# Fitting an antibody Fv to a DUF2442 domain

The surface covered by this antibody is a patch of short helices and connecting loops on a DUF2442 domain-containing protein from Geobacteraceae. Prolines and other nonpolar residues lie there beside a pair of aspartates. Nothing here was measured: every structure and every effect on binding comes from a predictive model.

Target sequence: MYWDVISATVTNHLEFSVTFADGLSGRVKLLPTHLHGVFAPLGDPDMFNRLQVSDGFVSWPGNIDLAPDAMYEAIRRDGEWLLD

Starting design: VH: QVQLQESGPELVKPGASVKISCKASGYTSTSYFMSWVKQSNGKSLEWIGIIYFDGDYINYNQKFKGKATLTVDQASSTAYMQLNSLTSEDSAVYYCVRVDIEIFYFDYWGQGTTLTVSS VL: DIVLTQSPSSIYASLGERVTLTCKASQDIGNQVNWFQQKPGKSPKTLIYRASNLADGVPSRFSGGGSGQDYSLTISSLEFEDIGIYYCLQTLTTPKTFGGGTRLEIK

A model of the two together, with the target as the first chain:
């Protein structure tokens, strides 16, 4: 799909850049209000820095992942995705 | 106001286990981890591990795996650390420390629990 | 494990003097550095987070700096209440590790 993530790189704590299959790119930032439940482990830099791309989406250990189509739409619209 | 109240001093024999508590109050637990730190000889500091308040995320210093077990009781806002197979080298002051989840800094320290292991 | 080397091990300084403590990491730690003060007989108190940010309630005479592997804590004008041991902590990688401390005494 054109919204498949092909690369992602941590740029700061709770922040990464991403590139999609069609060449769209942008920034994703996890806001503090998102860091609860299954996402709370990402508050630890050791966990957040384990960001990886597999099968067209970003993920972290423990089956923590983000939907690439929602990410694509936010970046297409706003140039970035701020998860709150 | 923030409080981290640790359980009182412990005097135990080698080979025993001890469970140290840290009761938290005055803040919203969903925004923080709880960490544990060992201070030996009044100076040397070692990080033991960190736990999220729901108990589902735990990260240990490998040195303390098998020695320390971290748990939480959400209902009472109390974190626990159990230390097993105690030796004289486990004699130390143990701190619980609140860790801000967003910034990840150790922002508030408990009063410390002195553990003495002697025959 | 990341080793933090603090220097000097002891400082003996006069009231009002500017004091600088250093913390050198064995690898780049990306400004993930805390500084703590421990007064005699007391639990630690956090002074600085992320290398240069002052924690709430900490006097403005304290400041932090540095990057990469080299970090510092500065007291612009030493006061009696500043006696104690100062530690750095890296929080970037597991295990989180502490420096050996710098003891600050007043002449």
């Amino acid at each position: 799909m054109y919204w498949d993530v092909i690369s992602a790189t941590v740029t700061n704590h709770l922040e990464f850049s991403v590139t999609f299959a069609d060449g769209l790119s942008g920034r994703v930032k996890l806001l503090p209000t998102h860091l609860h439940g299954v996402f709370a482990p990402l508050g630890d830099p050791d966990m957040f820095n384990r960001l990886q791309v597999s099968d067209g989406f970003v993920s972290w250990p423990g089956n923590i992942d983000l939907a690439p189509d929602a990410m694509y739409e936010a970046i297409r619209r706003d140039g970035e995705w701020l998860l709150d | 106001q923030v409080q981290l109240q640790e359980s009182g001093p412990e005097l135990v024999k080698p080979g025993a286990s001890v469970k140290i508590s840290c009761k938290a109050s005055g803040y919203t637990s969903t925004s923080y981890f709880m960490s544990w730190v060992k201070q030996s000889n009044g100076k040397s500091l070692e990080w033991i591990g960190i736990i999220y308040f729901d108990g589902d995320y735990i990260n240990y210093n490998q040195k303390f795996k098998g020695k320390a077990t971290l748990t939480v009781d959400q209902a009472s806002s109390t974190a626990y650390m159990q230390l097993n197979s105690l030796t004289s080298e486990d004699s130390a002051v143990y701190y619980c420390v609140r860790v801000d989840i967003e910034i990840f800094y150790f922002d508030y320290w408990g009063q410390g629990t002195t553990l003495t292991v002697s025959s | 494990d990341i080793v933090l080397t603090q220097s000097p091990s002891s400082i003996y300084a006069s009231l009002g003097e500017r004091v600088t403590l250093t913390c050198k990491a064995s690898q780049d730690i990306g400004n993930q550095v805390n500084w703590f003060q421990q007064k005699p007989g007391k639990s630690p108190k956090t002074l600085i987070y992320r290398a240069s940010n002052l924690a709430d309630g900490v006097p403005s005479r304290f400041s932090g700096g540095g990057s990469g592997q080299d970090y510092s804590l500065t007291i612009s004008s030493l006061e009696f209440e500043d006696i104690g041991i100062y530690y750095c902590l890296q929080t970037l990688t597991t295990p989180k590790t502490f420096g050996g401390g710098t003891r600050l005494e007043i002449k």

HC and LC mark the antibody's heavy and light chains, each numbered sequentially, and residues with neither label belong to the target. At the start, HC Phe33, Tyr52 and Tyr57 rest on the stretch from Ala40 to Met47, while CDR-H3 covers Pro32, Leu35, Ala40, Asp44 and Pro45. LC Lys96 forms a salt bridge with Asp44. Each mutant is built on the best design so far and compared with it.

## LC Gln32Tyr

LC Gln32Tyr, in CDR-L1, is predicted to strengthen binding. The glutamine only grazes His13 and Pro45, whereas the tyrosine packs against both and hydrogen-bonds to His13. An aromatic ring offers a broad face to histidine and proline rings, which probably explains the gain. His13 also picks up contacts with LC Arg50 and the HC Glu102 backbone, although HC Asn59 loses its hydrogen bond to Asp44. The mutation is kept.

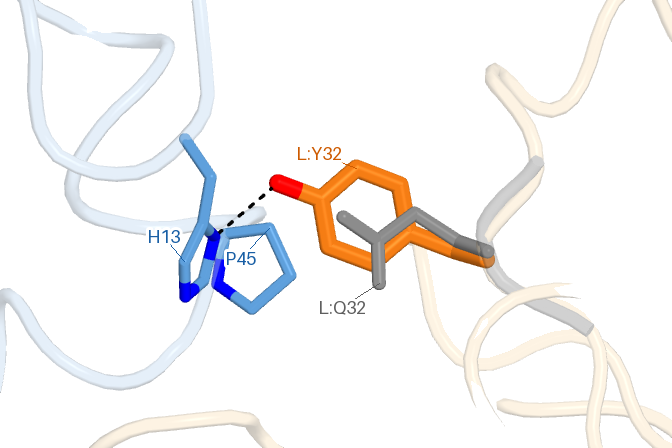
LC Gln32Tyr beside His13 and Pro45, with the old side chain in gray, the new one in orange and target residues in blue. These views use one predicted model apiece and draw its polar contacts as dashes; a bond that most other predictions lack is treated as absent in the text.

## HC Phe104Val

With HC Phe104Val, in CDR-H3, predicted binding is reduced. The phenylalanine lies against Asp44 and Pro45; valine touches His13 and Pro45 but no longer reaches Asp44. New hydrogen bonds elsewhere do not compensate, suggesting that the ring's coverage matters. Phenylalanine stays.

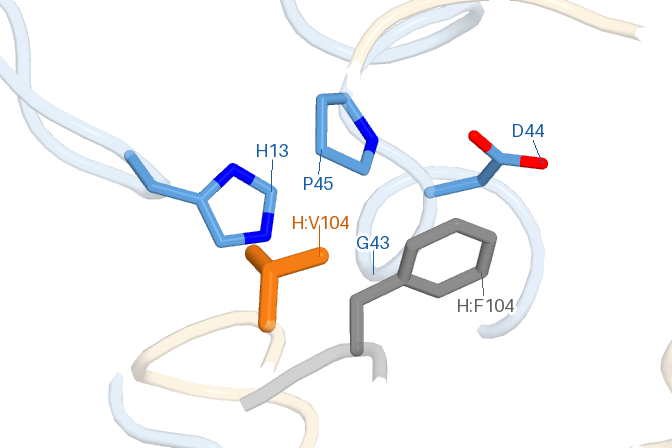
HC Phe104Val with His13, Gly43, Asp44 and Pro45.

## LC Leu92Asn and LC Thr94Asn

The mutant combining LC Leu92Asn and LC Thr94Asn, both in CDR-L3, is more likely to bind, by the model. LC residue 92 keeps its backbone-to-backbone hydrogen bond with Asp46 and adds a hydrogen bond to Asn49. LC Thr94 hydrogen-bonded to Asp46; the asparagine bonds to Asp44 instead, while packing on Asp46 and holding it through the backbone.

Amides can donate hydrogen bonds to carboxylates without bringing negative charge, so they plausibly suit this acidic spot. HC Asp56 also gains a hydrogen bond to the Gly37 backbone. Neither mutation can be credited alone, and both are carried forward.

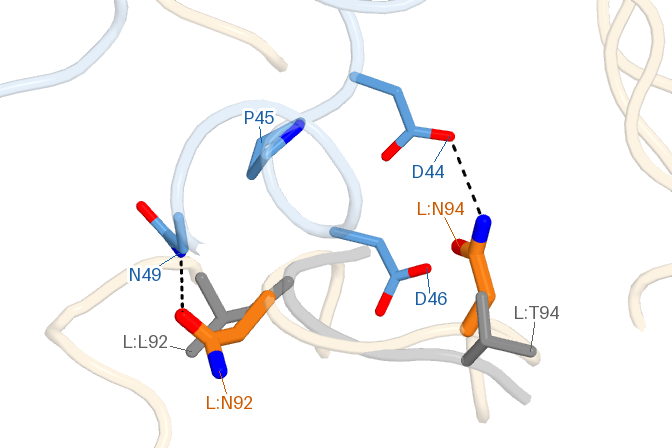
LC Leu92Asn and LC Thr94Asn with Asp44, Pro45, Asp46 and Asn49.

## HC Asp56Glu

HC Asp56Glu, in CDR-H2, is predicted to weaken binding. The aspartate sits against Gly37 and hydrogen-bonds to its backbone, but glutamate finds no stable contact. Since the charge is the same, the extra methylene probably carries the carboxylate out of position. The mutation is dropped.

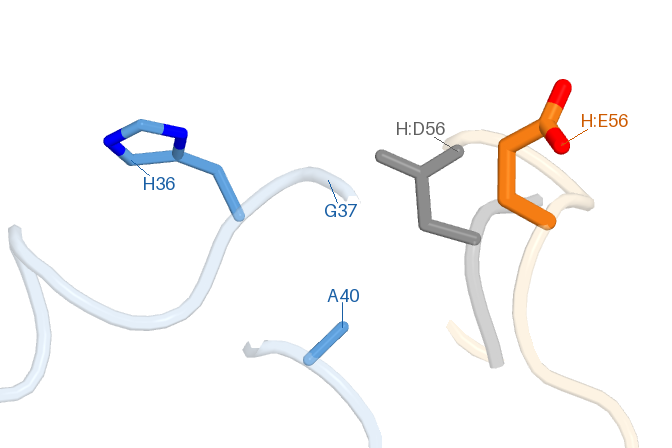
HC Asp56Glu near His36, Gly37 and Ala40.

## LC Lys96Arg

Predicted binding falls sharply with LC Lys96Arg, in CDR-L3. Arginine preserves the salt bridge to Asp44, yet the heavy chain loses the HC Asp56 hydrogen bond to Gly37, HC Tyr57 packing on Ala40, and a salt bridge between HC Glu102 and Lys29. The bulkier guanidinium may reach Asp44 only by shifting the antibody on the target. Lysine is retained.

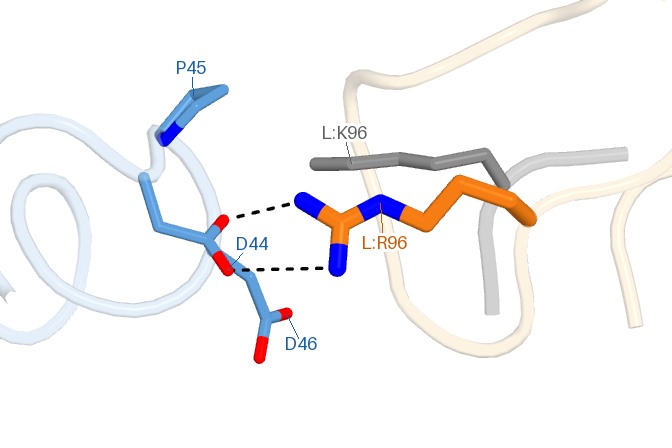
LC Lys96Arg with Asp44, Pro45 and Asp46.

## HC Ser31Thr

HC Ser31Thr, in CDR-H1, leaves predicted binding essentially unchanged. Serine just brushes Pro32, and threonine, with its extra methyl group, packs against it. This small contact apparently adds little, and serine remains.

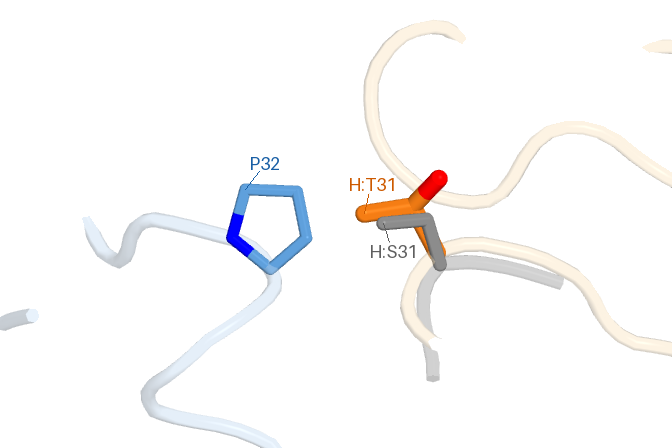
HC Ser31Thr next to Pro32.

## HC Phe104Asp

The HC Phe104Asp mutant is less likely to bind, by the model. In the best design so far, the ring spans His13, Gly43, Asp44 and Pro45, of which aspartate keeps only His13 and Pro45. The HC Asp56 hydrogen bond to Gly37 and the HC Glu102 salt bridge to Lys29 also disappear. A negative charge near Asp44 may be unwelcome, but valine also lowered the prediction, so lost coverage is the simpler explanation. The mutation is not kept.

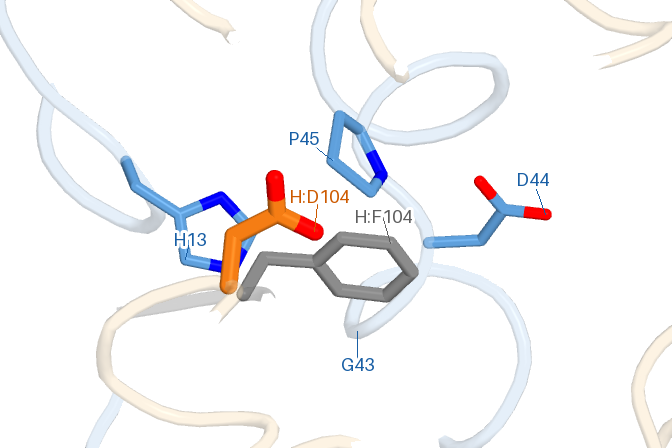
HC Phe104Asp with His13, Gly43, Asp44 and Pro45.

## HC Phe104Ser

HC Phe104Ser is predicted to weaken binding greatly. Serine touches only Pro45, giving up His13, Gly43 and Asp44. So small a side chain probably leaves a gap in the interface, and new packing of HC Tyr57 on Met47 does not offset it. Phenylalanine again stays.

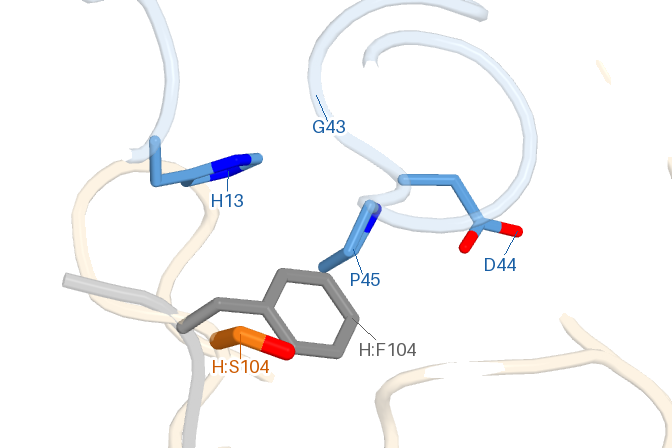
HC Phe104Ser with His13, Gly43, Asp44 and Pro45.

## LC Asn92Ile

After LC Asn92Ile, predicted binding is about the same. Isoleucine loses the hydrogen bond to Asn49 but keeps the backbone pairing with Asp46. The Asn49 bond therefore seems dispensable, hinting that the earlier paired gain owed more to LC Asn94, though that mutation is not tested alone. LC Asn92 is left in place.

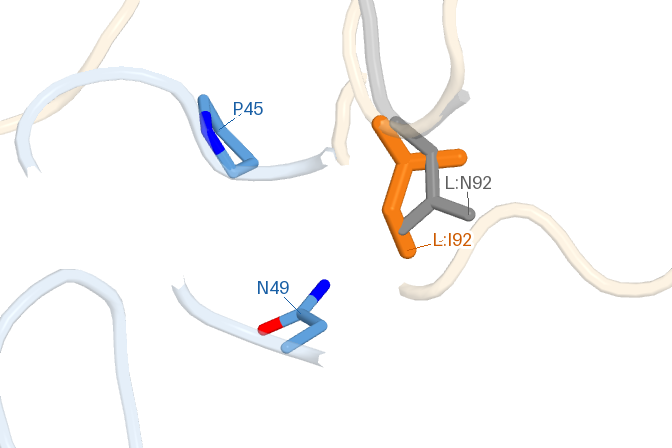
LC Asn92Ile near Pro45 and Asn49.

## HC Tyr52Ser

With HC Tyr52Ser, in CDR-H2, predicted binding is improved. The tyrosine packed on Ala40 and hydrogen-bonded to the Leu35 backbone, while serine makes only glancing contact with Ala40.

The gains appear among its neighbors. HC Asp54 now packs on His36 and hydrogen-bonds to the Gly37 backbone, and HC Tyr57 packs on Met47, although LC Asn94 loses its backbone bond to Asp46. Removing the ring may let CDR-H2 settle closer to the target loop, so a residue with good contacts of its own can still obstruct better ones. This mutant becomes the best design so far.

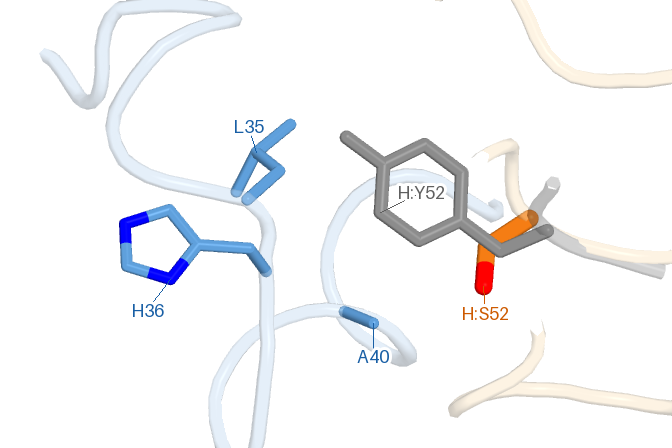
HC Tyr52Ser with Leu35, His36 and Ala40.

## LC Lys96Leu

LC Lys96Leu makes binding far less likely, by the model. Leucine cannot form the salt bridge to Asp44, and the antibody can no longer be placed reliably on the target, so its new contacts are unknown. Together with the arginine result, this suggests that the site needs both the charge and the slender shape of lysine, which is kept.

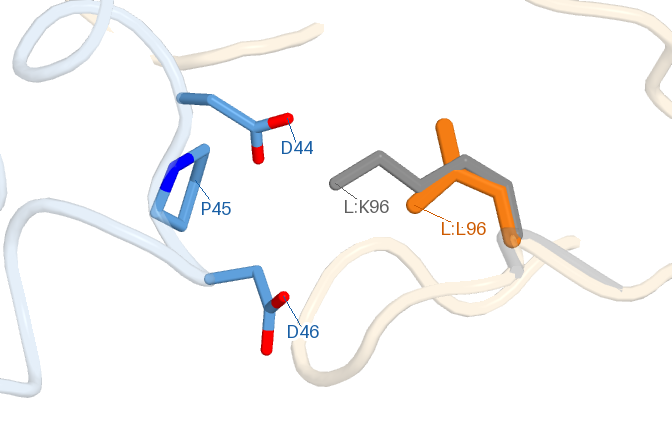
LC Lys96Leu, laid onto the earlier design's pose, with Asp44, Pro45 and Asp46.

## LC Asn92Thr

LC Asn92Thr makes no appreciable difference to predicted binding. In this background, asparagine and threonine alike contribute just the backbone hydrogen bond to Asp46. A main-chain contact would explain why the position accepts such different side chains. Asparagine stays.

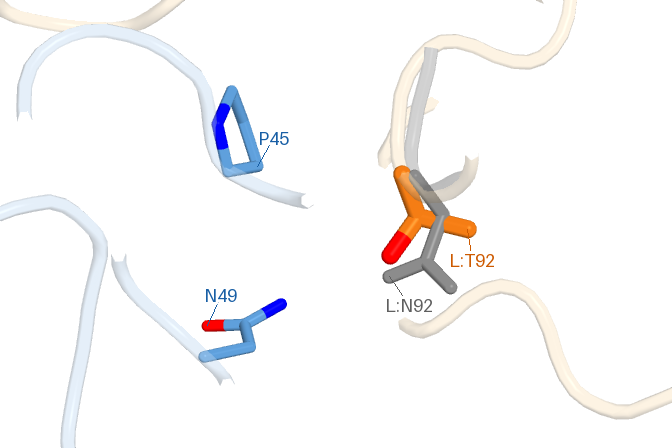
LC Asn92Thr near Pro45 and Asn49.

## HC Ser52Thr and HC Phe104Leu

Together, HC Ser52Thr and HC Phe104Leu are predicted to weaken binding. Threonine loses serine's light touch on Ala40, and leucine packs on His13 and Pro45 but misses Gly43 and Asp44. HC Phe33, Ile50 and Ile101 gain contacts with those uncovered residues, while HC Asp54 lets go of His36 and Gly37 and HC Tyr57 leaves Met47. Either mutation could be responsible, and neither is kept.

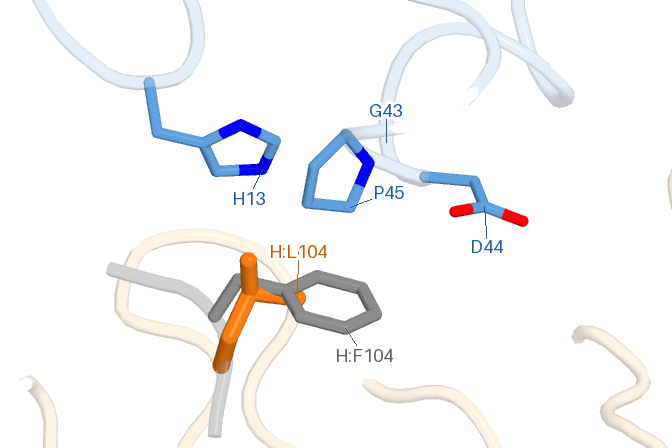
HC Phe104Leu with His13, Gly43, Asp44 and Pro45.

## HC Ser31Val and LC Asn94Tyr

Predicted binding is reduced when HC Ser31Val is combined with LC Asn94Tyr. Valine packs on Pro32, as threonine did without benefit. The tyrosine packs on Asp46 and bonds to it through the backbone, but lacks the asparagine's hydrogen bond to Asp44. HC Asp54 also loses its packing on His36. The missing Asp44 bond is a plausible cause, though the pair does not isolate it. Both mutations are discarded.

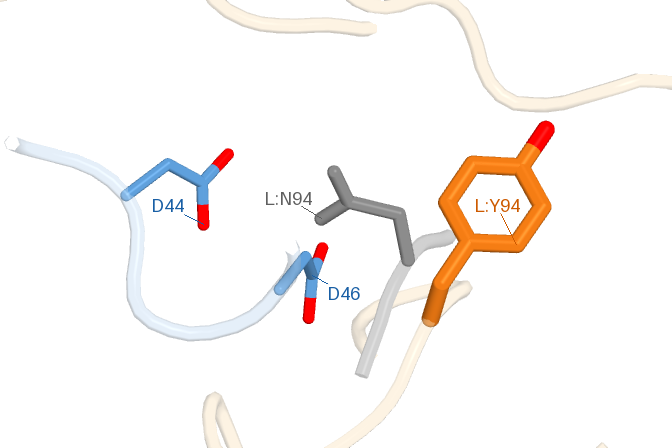
LC Asn94Tyr with Asp44 and Asp46.

## HC Phe104Ile

The model rates HC Phe104Ile as less likely to bind. Isoleucine holds His13 and Pro45 but loses Gly43 and Asp44, with no other notable change. Hydrophobicity alone thus appears insufficient: a branched chain does not cover what the flat ring does. Phenylalanine is retained.

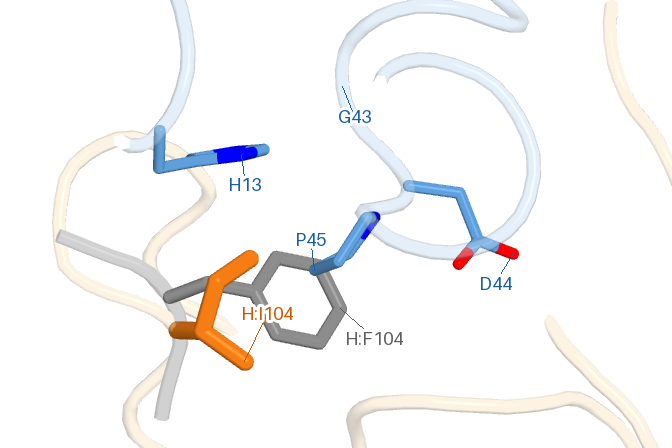
HC Phe104Ile with His13, Gly43, Asp44 and Pro45.

## HC Asp56Asn

For HC Asp56Asn, predicted binding holds roughly steady. Both side chains pack on Gly37, whose backbone now bonds to HC Asp54. Taken with the earlier glutamate mutant, this suggests that length matters more here than charge. Aspartate remains.

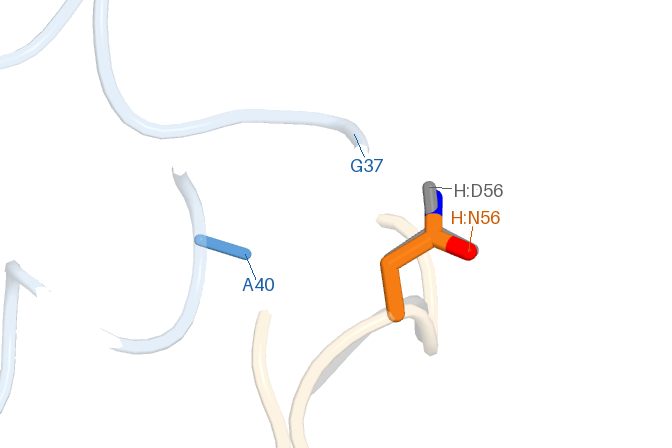
HC Asp56Asn near Gly37 and Ala40.

## The resulting design

The best design overall carries LC Gln32Tyr, LC Leu92Asn, LC Thr94Asn and HC Tyr52Ser. It is predicted to bind far better than the starting antibody, and its interface is modelled with confidence.

Final design: VH: QVQLQESGPELVKPGASVKISCKASGYTSTSYFMSWVKQSNGKSLEWIGIISFDGDYINYNQKFKGKATLTVDQASSTAYMQLNSLTSEDSAVYYCVRVDIEIFYFDYWGQGTTLTVSS VL: DIVLTQSPSSIYASLGERVTLTCKASQDIGNYVNWFQQKPGKSPKTLIYRASNLADGVPSRFSGGGSGQDYSLTISSLEFEDIGIYYCLQTNTNPKTFGGGTRLEIK

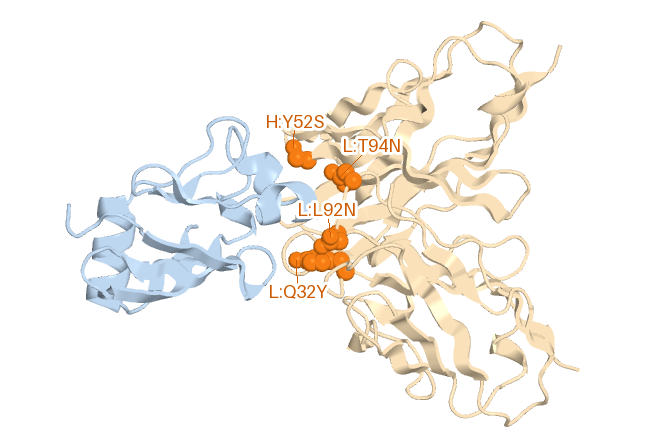
The whole final complex, with the target in pale blue, the antibody in pale orange and side chains that differ from the start as orange spheres.

## What the predictions favor on this target

The interface centers on Asp44. The predictions favor a lysine for its salt bridge at LC 96, supported by hydrogen-bond donors at LC Asn94 and HC Tyr57. They also favor aromatic rings over the adjoining surface: HC Phe104 across His13 and Gly43 to Pro45, and LC Tyr32 against His13 and Pro45.

Near His36 and Gly37, short side chains fare best, with serine at HC 52 apparently making room for HC Asp54, and aspartate or asparagine at HC 56. LC 92 binds Asp46 through its backbone and tolerates varied side chains, while extra packing on Pro32 from HC 31 shows no benefit.

The changes to avoid, by the model, are arginine or leucine at LC 96, smaller nonaromatic residues at HC 104, and a longer side chain at HC 56.